# Fitting a nanobody to the helices and strand of a heme NO-binding protein

An aspartate sits on a helix of the heme NO-binding protein from Pseudomonadota, next to a largely hydrophobic β-strand. That surface was the site for a 126-residue nanobody. Each edit's effect was inferred from a predicted complex, so structures and outcomes alike were computed, not measured.

Target: MYGLVNRALEELIIEKYGEEKWAETRKKARVEVEAFISNEPYPDDVTYHLVGAAHDILGFRVSDLMHEFGVRWMTKTAQENFGALLRAAGASLKEFLLNLPQFHAKVQLIYPKLRPPEFKCSDVGEDSLRLHYFSYRPGLVDFVAGLLDGLGEVYGALVTVTLLEAKAKGADHDVFEVKWISRAKSP

Starting nanobody: QVQLVESGGGLVQAGGSLRLSCAVSGRTFSRLFVGWFRQAPGKEREFVAGIRASRNMIYVADSAKGRFTISRDNAKNSVYLQMDSLKPEDTALYYCAASRELDSETYYLPEAYEYWGQGTQVTVSS

Numbering is sequential along each chain, with no antibody scheme. The aspartate, target D142, began in a salt bridge with binder R55. Each mutant was compared with the working design, the best so far.

## CDR2 along the strand

The first mutant was I58Y+Y59W. Binder I58 made backbone hydrogen bonds to target V161 and L163 and touched T160 and T162, while binder Y59 rested on L163. In the prediction, the change seemed to hurt. The mutant could not be placed reliably, perhaps because the larger rings crowded the strand.

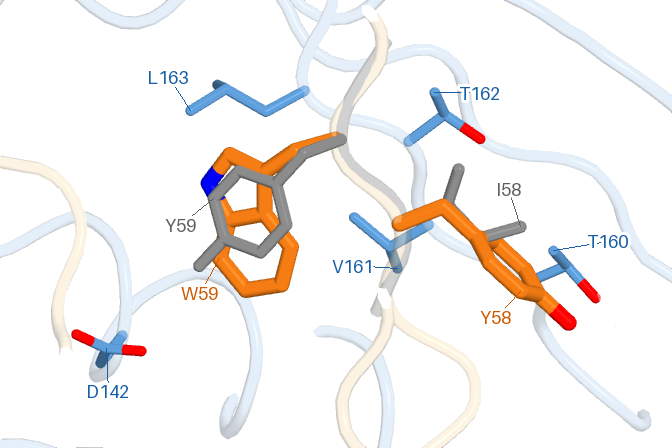
I58Y+Y59W near target T160 to L163, with old side chains gray, new ones orange and target residues blue. Throughout, dashed lines are the polar contacts of just the one model drawn; the text counts only contacts that most of the models share.

Next came N56F+M57Y+L102T. Binder N56 hydrogen-bonded to the backbone of target V159 and V161, M57 nestled among target A145, V161, L163 and F176, and L102 grazed target S63. With these edits included, the binder was expected to underperform the working design. Its position was uncertain, though a rigid tyrosine may have suited that hydrophobic patch less than flexible methionine.

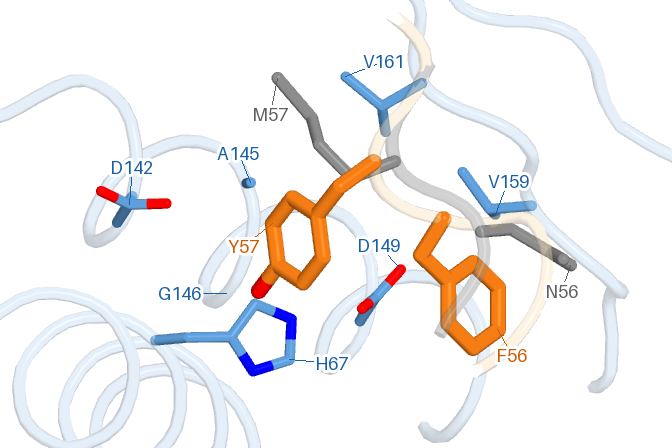
N56F and M57Y, laid onto the earlier pose, near target A145, V159 and V161.

## The acidic helix faces

In R55Y+E105D, the old arginine had bridged target D64 and D142 and leaned on H67, while E105 in CDR3 only brushed target A168. The predicted outcome was a gain, and this became the working design. Y55 stayed against H67 and hydrogen-bonded to D142, while binder R52 and S54 found hydrogen bonds to target S63 and D64. These may have compensated for the lost salt bridges.

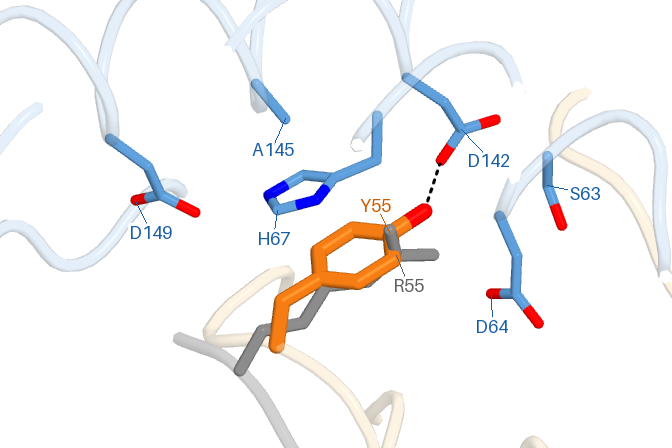
R55Y among target D64, H67 and D142.

F33L+Y55R+D105E reversed both edits, giving up the tyrosine's contacts and the aspartate's light touch on target A168, and replaced F33, a CDR1 residue without steady target contact. Predicted binding improved, and the mutant was carried forward. R55 regained its salt bridges and E105 settled against A168. Only F33L now separated this design from the start, so it accounted for the net gain. L33 made no steady contact either, and may have acted by adjusting the neighboring loops.

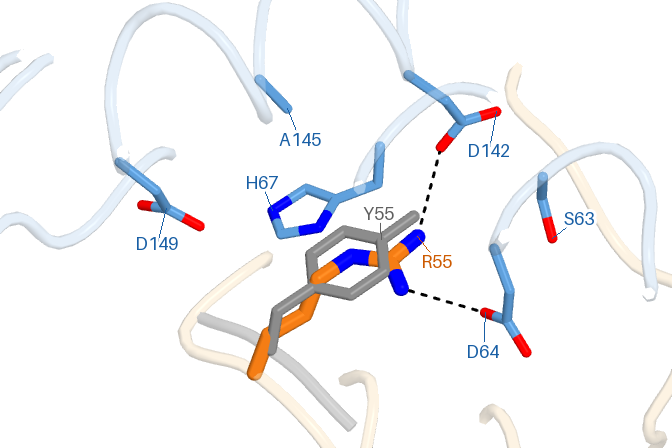
Y55R among target D64, H67 and D142.

## The hydrophobic patch and the strand's flanks

M57T+E105D shortened binder M57, which lay against target A145 and V161, and binder E105, which lay against target A168. Together, the edits severely impaired modelled binding. D105 still met A168, but T57 hardly reached its partners, and binder Y108 lost a hydrogen bond to the A168 backbone. Short, polar threonine probably left the patch underfilled.

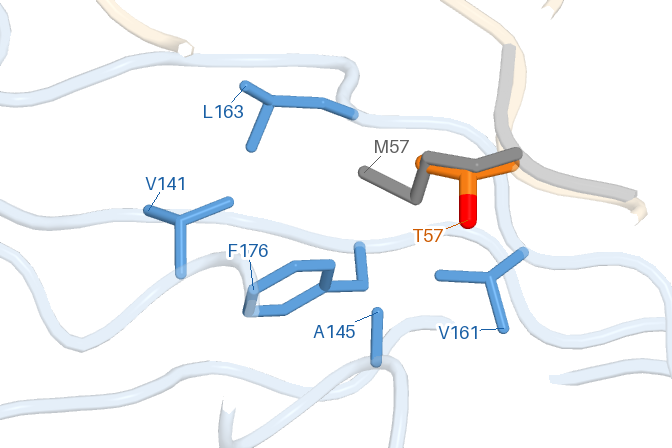
M57T facing target A145, V161, L163 and F176.

Y59K+R100D+Y108Q replaced Y59 on target L163, R100 with its backbone hydrogen bond to target R61, and Y108 at target A168 and K169. The change seemed to hurt predicted binding badly. No dependable pose emerged. Losing both aromatic surfaces plausibly outweighed any benefit of an acid near R61.

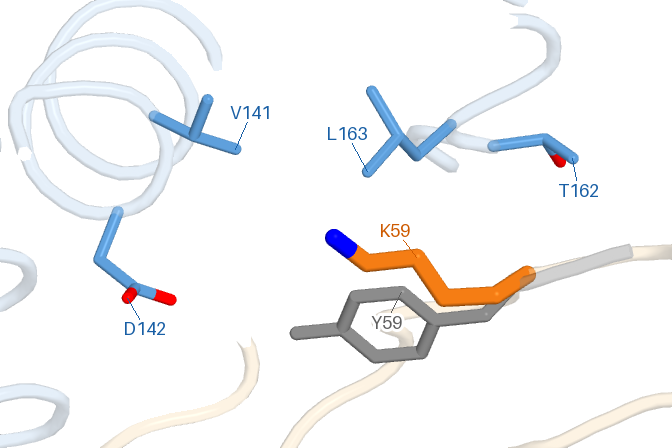
Y59K, laid onto the earlier pose, near target V141 and L163.

M57T+E105S again altered the methionine at target A145 and V161 and the glutamate at target A168. The binder was expected to fall far behind the working design. Both new side chains only skimmed those partners. M57T was the likelier cause, since it appeared in both steep losses involving position 105, whereas E105D had once accompanied a gain.

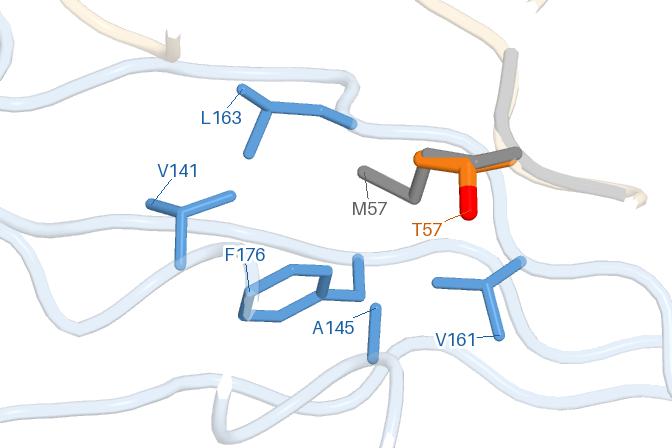
M57T beside target V141, A145 and V161.

N56T+I58R changed the binder residues whose backbones paired with target V161 and L163 and which touched T160 and T162. The computed outcome was a loss. R58 kept its backbone bonds, but T56 left V161 for target D149 and V159. In CDR3, Y107 lost contact with target A166 and Y108 its bond to A168, suggesting that the disturbance had spread.

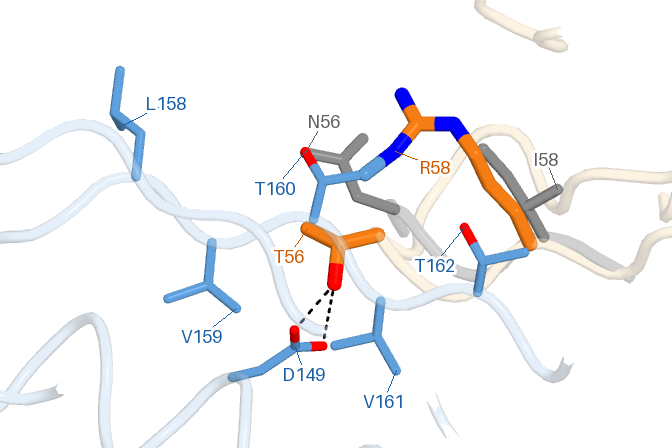
N56T+I58R along target V159 to T162, with D149 nearby.

## The rim of the site

R100Y+Y107H replaced R100, backbone-bonded to target R61 despite their like charges, and Y107, which covered target L163, A166 and K169. With this pair, predicted binding weakened sharply. The model offered no trustworthy placement. Smaller, more polar histidine may have covered that surface poorly, though R100Y could equally have been responsible.

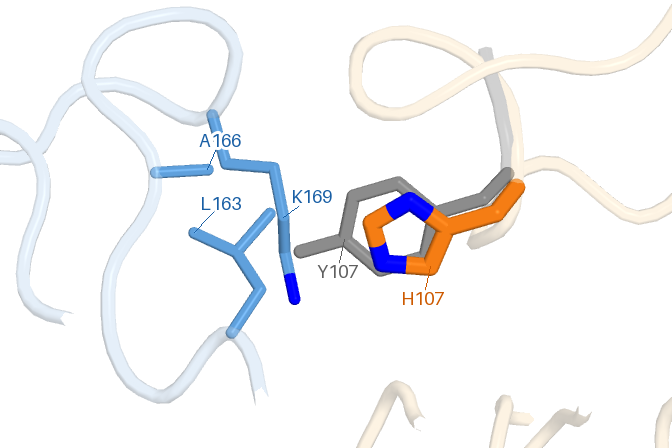
Y107H beside target L163, A166 and K169.

In R52E+N56F, the old arginine had formed a salt bridge with target D142, and the asparagine had touched target T160 and paired with V161. These edits impaired computed binding. F56 kept the backbone bond and lay against target L158, while E52 merely grazed target R61. An acid was probably unwelcome near D142, although N56F had also appeared in an earlier loss.

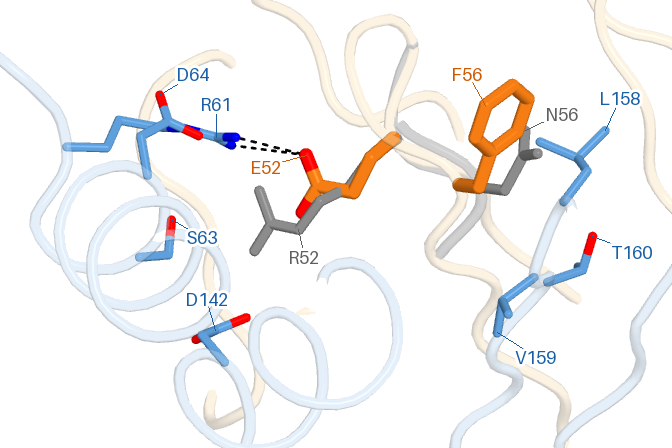
R52E+N56F with target R61, D142, L158 and T160.

Y59N+S104R edited the tyrosine on target L163 and the serine against target V141. The change seemed very damaging in the prediction. The pose was too uncertain to interpret, but asparagine offers leucine little nonpolar surface, and arginine may not have fitted where serine sat.

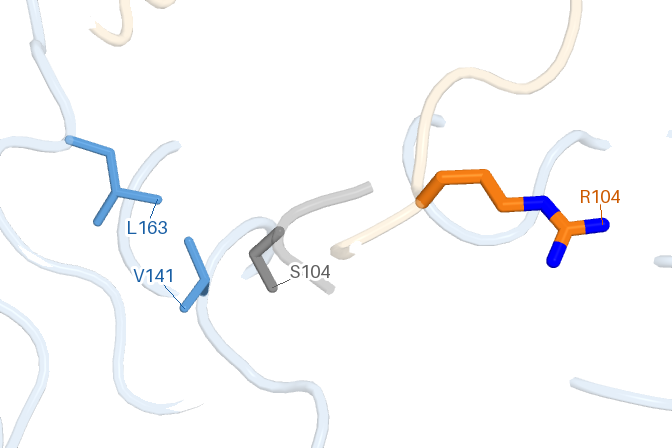
S104R, laid onto the earlier pose, near target V141 and L163.

R100K+Y107Q returned to the arginine beside target R61 and the tyrosine over target L163, A166 and K169. This binder was expected to trail the working design by a wide margin. It had no convincing pose. Because lysine preserved the charge at 100, suspicion fell more on the missing tyrosine, though neither edit was tested alone.

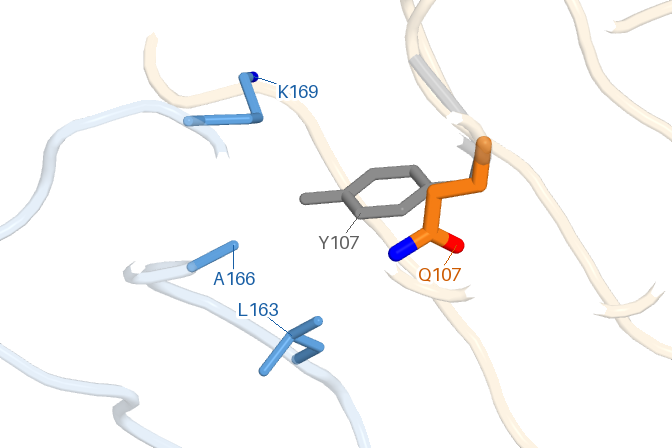
Y107Q, laid onto the earlier pose, near target L163, A166 and K169.

R31Y+I58Q replaced R31 in CDR1, backbone-bonded to target R61, and I58, paired with the strand and touching target T162. The modelled result was a loss. Q58 kept the pairing and added a hydrogen bond to T162, while Y31 made no steady contact. Either the lost R61 bond or the loss of isoleucine's strand-favoring branched shape may have been the cost.

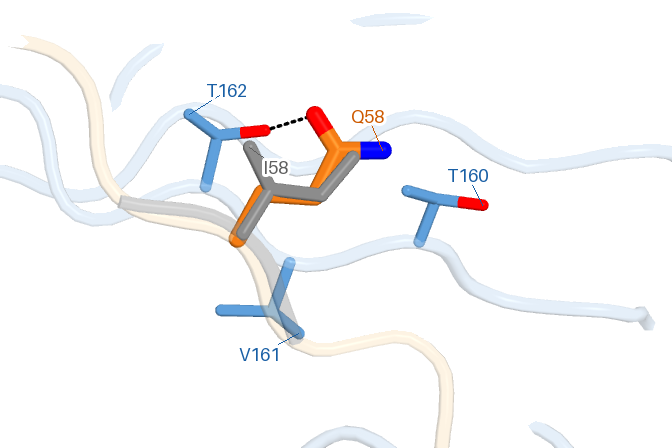
I58Q beside target T160, V161 and T162.

## The loops around target S63 and D142

L102A+D103A trimmed two CDR3 residues at the fringe of the interface: both brushed target S63, and D103 also brushed target D142. With these edits, predicted binding improved, giving a new working design. The alanines stayed peripheral, but binder S104 gained a backbone hydrogen bond to D142, and E105 reached target G139 and the L140 backbone. Removing bulk, a negative charge near D142, or both probably let the loop settle closer.

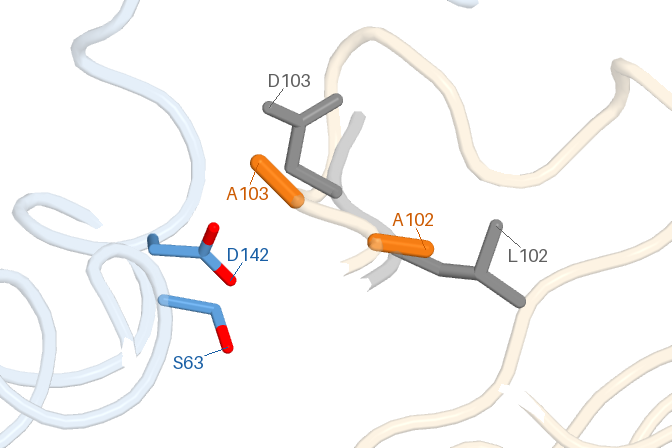
L102A+D103A near target S63 and D142.

R31Q+R52A+R55I removed three binder arginines. R31 lay near the like-charged target R61, R52 bonded to target S63 and D142, and R55 bridged target D64 and D142 beside H67. The edits had essentially no effect on predicted binding and were not kept. A52 lost steady contact and N56 left its pairing with target V161, but I55 lay against S63 and H67, Q31 made a backbone bond to R61, and binder S54 bonded to R61 and D64. The new contacts apparently offset the lost ones.

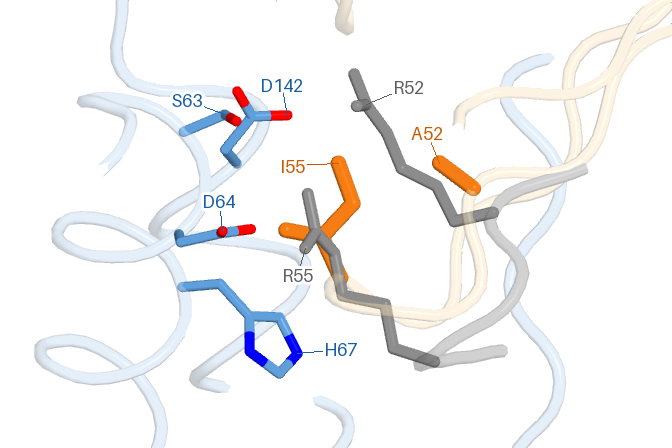
R52A and R55I near target S63, D64, H67 and D142, with the old binder laid onto the new pose.

## What the target asks of a binder

The best design carried F33L+L102A+D103A. It was predicted to bind far better than the start, with moderate confidence in its interface.

Final nanobody: QVQLVESGGGLVQAGGSLRLSCAVSGRTFSRLLVGWFRQAPGKEREFVAGIRASRNMIYVADSAKGRFTISRDNAKNSVYLQMDSLKPEDTALYYCAASREAASETYYLPEAYEYWGQGTQVTVSS

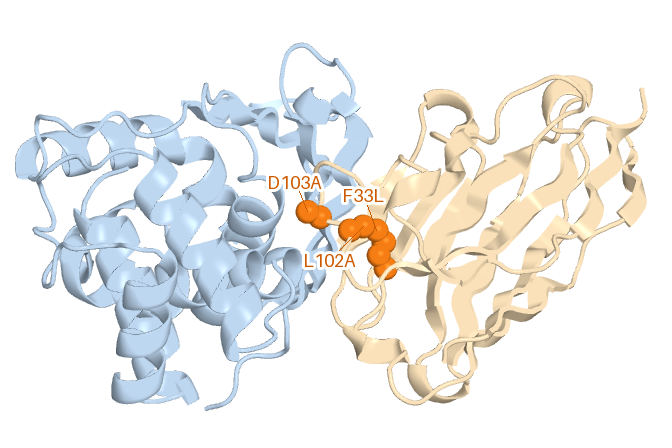
The final complex, with the target pale blue, the binder pale orange and side chains that differ from the start as orange spheres.

The predictions favor a CDR2 that pairs its backbone with target V161 and L163, keeping binder N56 and I58 and offering the long, flexible M57 to target A145 and V161. They favor tyrosines at binder 59, 107 and 108 over the surface from target L163 to K169. Most of these preferences rest on combined edits.

Near target D142, they favor a compact CDR3, with alanines at 102 and 103 and serine at 104, supported by leucine at 33. Binder R52 and R55 suit the acidic helices, but their salt bridges appear replaceable: tyrosine and isoleucine at 55 both stayed against target H67 in mutants that held or gained ground.

The edits to avoid, judging by the company they kept in predicted losses, are threonine at 57, bulkier rings along the strand, polar replacements for the tyrosines, and acidic side chains close to target D142.